Side-chain preferences of a minibinder against a bacterial IS110-family transposase

Target sequence: MQAMSDLVARRNQLLVMQTMEKNRLQILPKELVMTIKPILTVFKNQITKIENKIVALIESCPDYQAKNCILQSMKGIGKIASASIISNLPELGYMTKKQASALVGVAPMNRESGRYKGLRKIQGGRHQVRTVLYMAMMSAIQSNPVFKETYQRLVAAGKPKKVAIIACIRKMVVILNSMLRDGVMWEAPKATN

Starting binder sequence: QSENGFLTERERIEAELAFAILAFLKIEKIKYGDVTFEQLRDAFGIYPEDLVRDVWERYFKRR

Backbone model:
Amino acid sequence: MQAMSDLVARRNQLLVMQTMEKNRLQILPKELVMTIKPILTVFKNQITKIENKIVALIESCPDYQAKNCILQSMKGIGKIASASIISNLPELGYMTKKQASALVGVAPMNRESGRYKGLRKIQGGRHQVRTVLYMAMMSAIQSNPVFKETYQRLVAAGKPKKVAIIACIRKMVVILNSMLRDGVMWEAPKATN
Amino acid sequence: QSENGFLTERERIEAELAFAILAFLKIEKIKYGDVTFEQLRDAFGIYPEDLVRDVWERYFKRR
């Protein structure tokens, strides 16, 4: 049985390839456009098949079903981002706030040296976790007012975009960890008081 | 060296990073063929620079 994380990665690869082919439509002669449309249909069909397998894996396991429901309650977290988190970050919900905040990358004290020896243990699996969190955050910034406002405010204040993105990811991970730990749905912060 | 399913670990990371970059382009309103390596280095600087460059060259660099 294929791991859910492999299915998500393959689905994302196909989407990137589909986007590459869609961009070629804009510059090709009309005769060649007809050759690309069947290819786009194959990408769409294969992406759908993979998404159906991902959903089936989630539905086959009550723990995954419960996590998926909670994760998707956060606006901007869709079924694919949820599946990525479940498969690549099983420790979410069992972390301290400090551990959750540190998931994204290097601790601040490591910027010039490799003194934090735990970094080499994260290399393989943590690259994948980092990329999953980046993907989820990019989706959330597009559609969730809390993260969109946070990102836009930091960029407007002159922060480098990577700093703004990382700050948003840390906020998201801390919130998701708390939601999974407590078994509660996301509730948008109130604007008053 | 264990490999999982259809993708090596490197290929998996590249595919997911490429997808995250697509979402970044939408946020920044950058057209697919117009993104520069420097723009990606700025936003994805937590990743090794060679990884970001390889993904940019394979998926995003205009010919």

The target is a bacterial protein containing a transposase IS116/IS110/IS902 C-terminal domain, and the site is mostly helical. The first helix of the 63-residue binder lies against two stretches of the target, D6 to N23 and H127 to Q142. Its second helix and the following loop meet target R130, Y134, K162 and I166. All structures and binding changes here come from a computational model, and none is measured.

Each mutant is compared with the parent sequence, meaning the best design up to that point. Substitutions are always in the binder.

1. F6T/Y32K is predicted to be detrimental to binding relative to the parent sequence. Binder F6 only grazes target R10, whereas Y32, also in a loop, rests against target T19, M20 and N23. The mutant cannot be placed reliably on the target. Trading a packed ring for a flexible, charged lysine is the likelier cause, though the two changes are not separated.

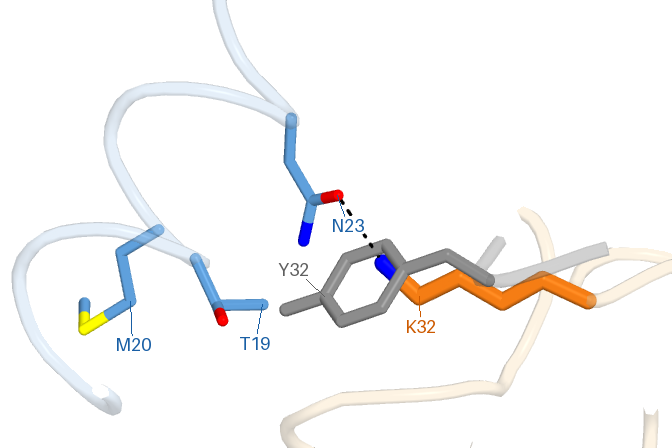
Y32K beside target T19, M20 and N23, with the old side chain in gray, the new one in orange and target residues in blue. These views use one predicted model apiece and draw its polar contacts as dashes; a bond that most other predictions lack is treated as absent in the text.

2. For Y47F, the computed consequence is a large gain in binding. In the loop after helix 2, the tyrosine lies against target R130, T131 and Y134 and hydrogen-bonds to the first two. Phenylalanine keeps the packing without those bonds. Elsewhere, binder I13 picks up target Q128, and binder F44 leaves target M138. The hydroxyl may cost more to strip of water than its bonds repay. Y47F is carried forward.

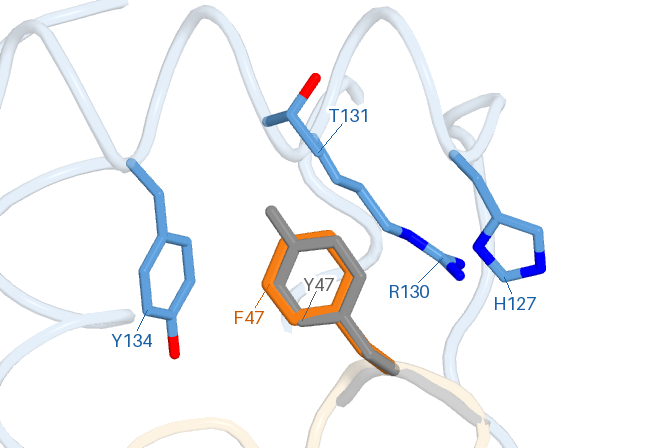
Y47F among target H127, R130, T131 and Y134.

3. Applied to the parent sequence, I13N disfavors binding in the model. This helix 1 isoleucine touches target H127 and Q128. Asparagine stays on H127 and hydrogen-bonds to it but loses Q128, while binder A20 and I46 lose target Y134 and V104, respectively. The new bond apparently does not make up for the nonpolar surface removed.

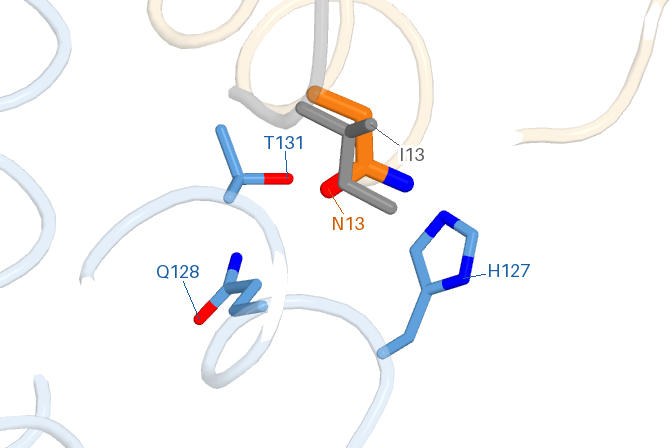
I13N with target H127, Q128 and T131.

4. E3F/R41Y, compared with the parent sequence, is predicted to enhance affinity. Neither position, one in the N-terminal loop and one in helix 2, holds a consistent contact with the target before or after, and binder I13 slips off target Q128. The contacts do not explain the gain, and neither substitution can be credited alone. Both are carried forward.

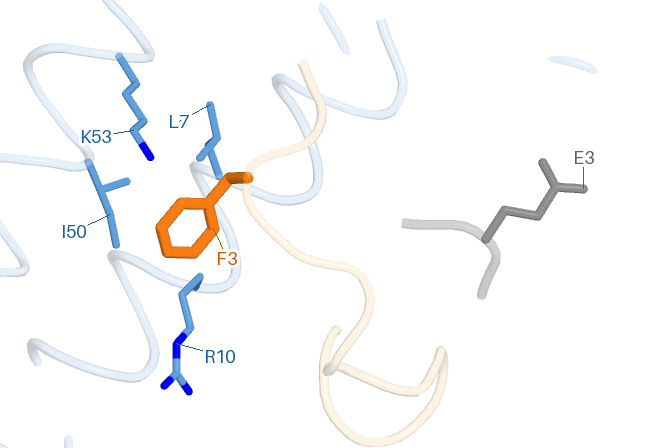
E3F near target L7, R10, I50 and K53, with the old binder overlaid on the new pose.

5. With F24W, the modelled complex is looser than with the parent sequence. From helix 1, the phenylalanine fits against target M138, K161 and I165. Tryptophan keeps M138 and adds a hydrogen bond to target Y151 but gives up K161 and I165, which suggests that the larger ring cannot settle into the same space.

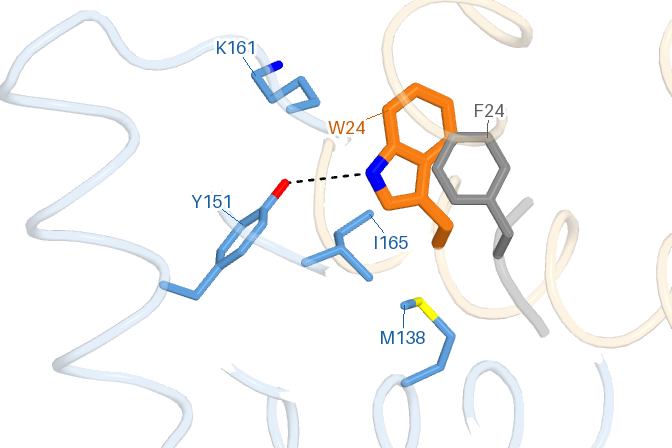
F24W among target M138, Y151, K161 and I165.

6. L17F is expected to be strongly detrimental to binding. Either side chain at this helix 1 position merely brushes target T131. The losses appear nearby, where binder A20 leaves target Y134 and binder F24 leaves target I165. The added bulk may shift how the helix sits.

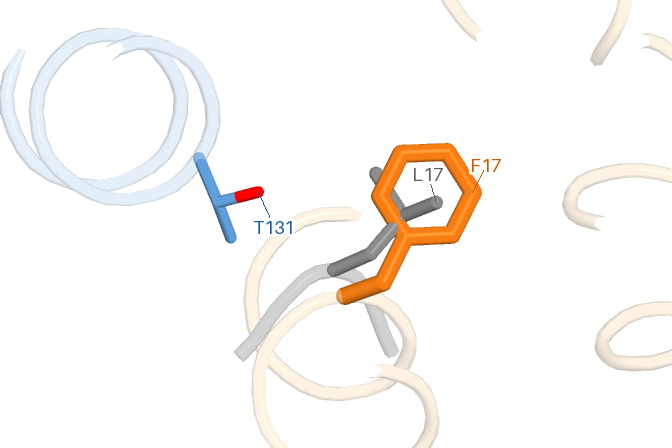
L17F next to target T131.

7. For K31P/Y32F, the prediction is essentially no difference in binding. Binder loop position 31 has no lasting contact as lysine or proline. F32 retains the tyrosine's packing against target M20 and N23 and also reaches T19, while binder F19 gains target V16. The hydroxyl at position 32 looks dispensable, but the parent sequence stays.

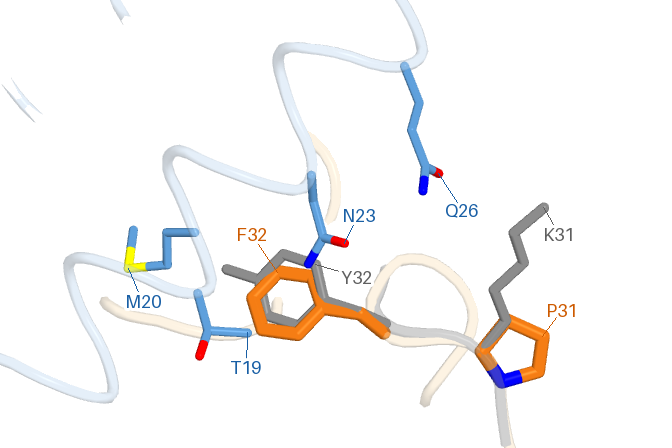
K31P/Y32F with target T19, M20, N23 and Q26.

8. Applied to the parent sequence, I27L/E28Y strongly disfavors predicted binding. Late in helix 1, L27 keeps target I141 and Q142 but loses M138. Y28 still hydrogen-bonds to target Y151 and touches K161, yet it cannot form the glutamate's salt bridge with that lysine. Binder F24 also loses target I165. The missing charge pair, the altered packing or both could be responsible.

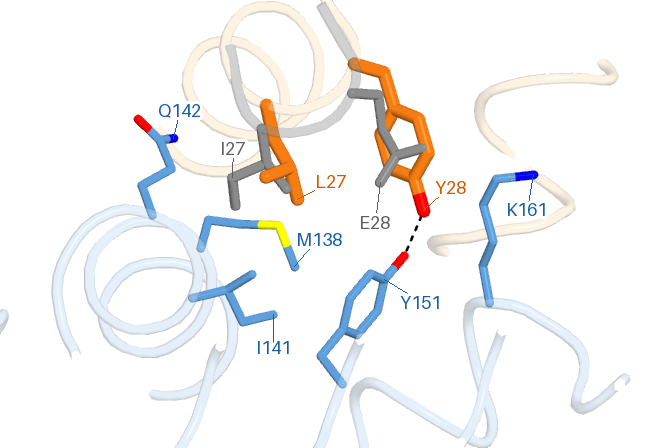
I27L/E28Y with target M138, I141, Q142, Y151 and K161.

9. F24V is predicted to reduce affinity sharply. The ring that spans target M138, K161 and I165 is gone, and the model finds no dependable bound arrangement. Valine is probably too short to fill the space. Together with F24W, this points to a narrow size preference.

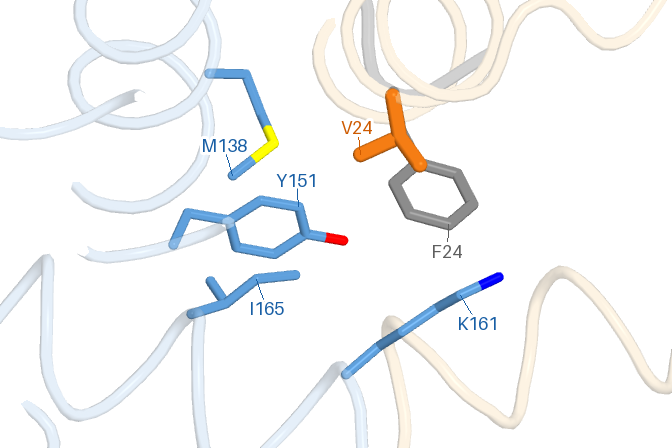
F24V with target M138, Y151, K161 and I165.

10. The modelled complex bearing Y59F is about as tight as that of the parent sequence. Both rings reach from helix 3 to target V16 and M20, so the hydroxyl seems to add little on this nonpolar patch. Y59 stays.

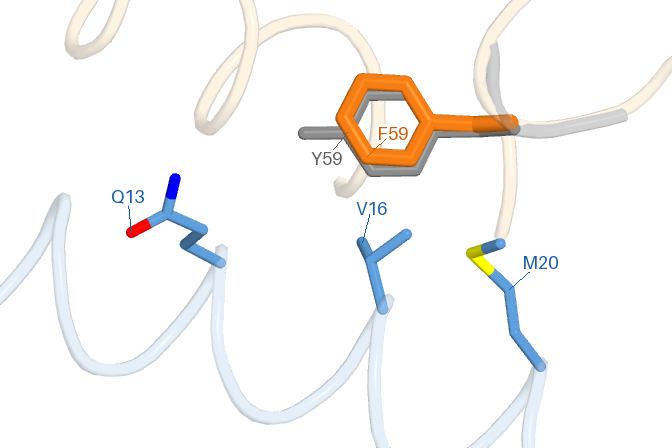
Y59F beside target Q13, V16 and M20.

11. F44K is computed to be highly detrimental to binding. In the parent sequence, this helix 2 ring leans on target Y134, while the mutant's placement is too uncertain to read contacts from. Lysine presumably removes aromatic packing and puts a charge into poorly suited surroundings.

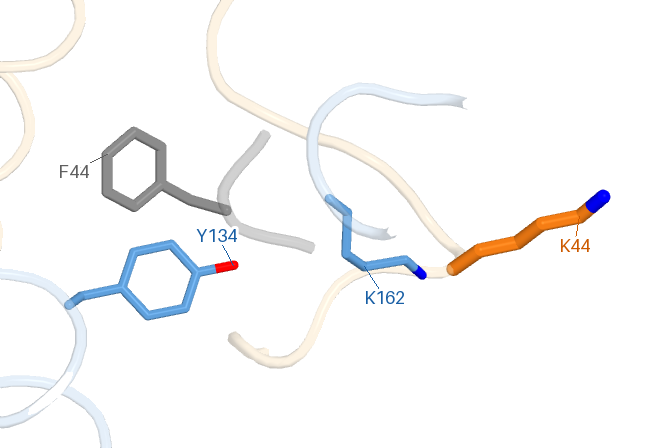
F44K near target Y134 and K162, with the mutant overlaid on the earlier design's pose.

12. E16N brings a predicted gain in binding. Both side chains touch target A9 from helix 1, but the hydrogen bond switches from target T131 to N12. Binder R12 adds packing against target D6, and binder I13 regains target Q128. A shorter, neutral amide may be easier to accommodate here than a carboxylate. E16N is carried forward.

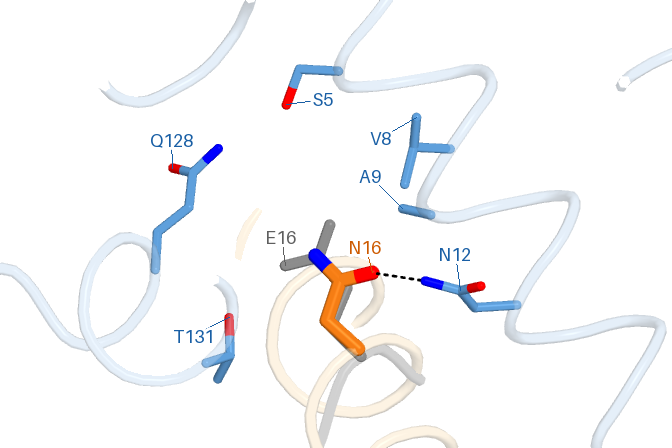
E16N among target S5, V8, A9, N12, Q128 and T131.

13. Applied to the new parent sequence, I13A/Y32F disfavors binding in the model. Alanine only skims target H127 and T131, where isoleucine sat against H127 and Q128. F32 keeps target T19, M20 and N23. Since Y32F is tolerated in mutant 7, the shortened side chain at position 13 is the likelier cause.

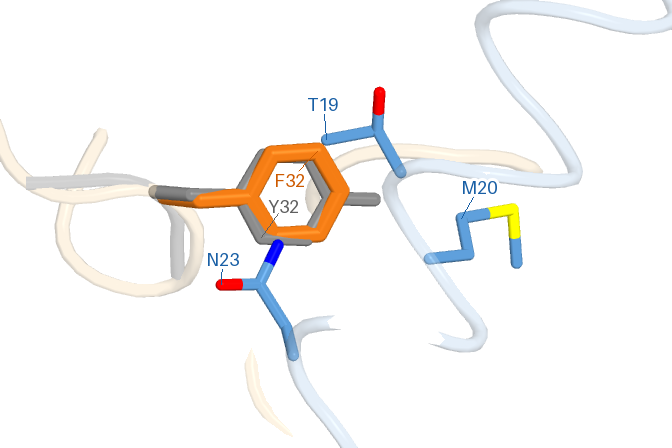
Y32F beside target T19, M20 and N23.

14. N16Q/F19Q is predicted to reduce affinity. The longer Q16 touches target T131, giving up A9 and the hydrogen bond to N12. One helical turn along, Q19 keeps target N12 and L15 but loses M135, and binder Y32 comes away from target T19 and M20. Either the lost bond or the lost ring could account for the drop.

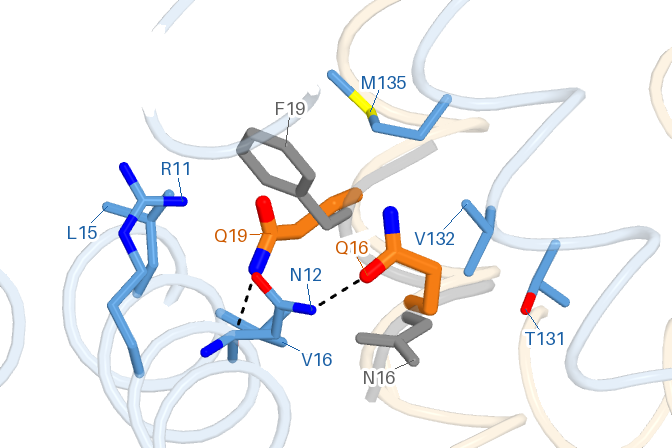
N16Q/F19Q with target residues including N12, L15, T131 and M135.

15. With I13V/I46V, the complex is expected to be about as tight as with the parent sequence. V13 still meets target H127 and Q128. In the loop after helix 2, V46 loses target V104 but keeps R130, Y134 and I166, adding a backbone hydrogen bond to R130. Valine's similar branched shape seems to preserve enough packing. The parent sequence is retained.

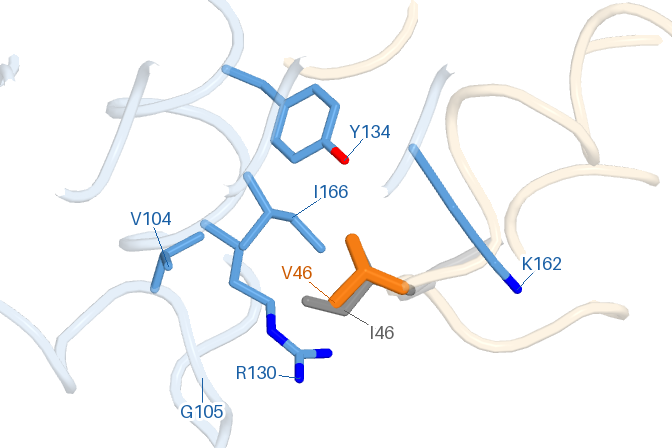
I46V among target V104, G105, R130, Y134, K162 and I166.

The best design overall is E3F/E16N/R41Y/Y47F, which has a confidently modelled interface and is predicted to bind far better than the start.

Final sequence: QSFNGFLTERERIEANLAFAILAFLKIEKIKYGDVTFEQLYDAFGIFPEDLVRDVWERYFKRR

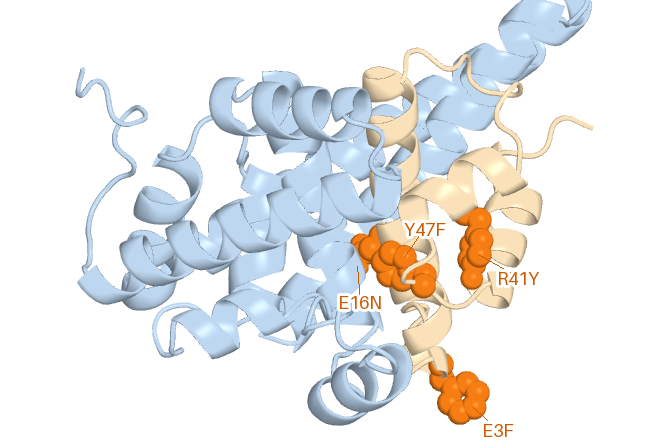
The whole final complex, with the target in pale blue, the binder in pale orange and side chains that differ from the start as orange spheres.

For this target, the predictions favor closely fitted nonpolar side chains over extra hydrogen bonds. The clearest preferences are phenylalanine at binder position 47, against target R130, T131 and Y134, and at position 24, against target M138, K161 and I165. They also favor keeping the ring at 44, a branched aliphatic residue at 13, and asparagine at 16 to reach target N12. Binder positions 32 and 59 appear to accept tyrosine or phenylalanine. Support for binder F19, for I27 with E28 and its salt bridge to target K161, and for F3 with Y41 comes only from paired substitutions.

The predictions argue against tryptophan or valine at binder position 24, phenylalanine at 17, a polar or very small residue at 13, and lysine in place of the ring at 44 and probably at 32.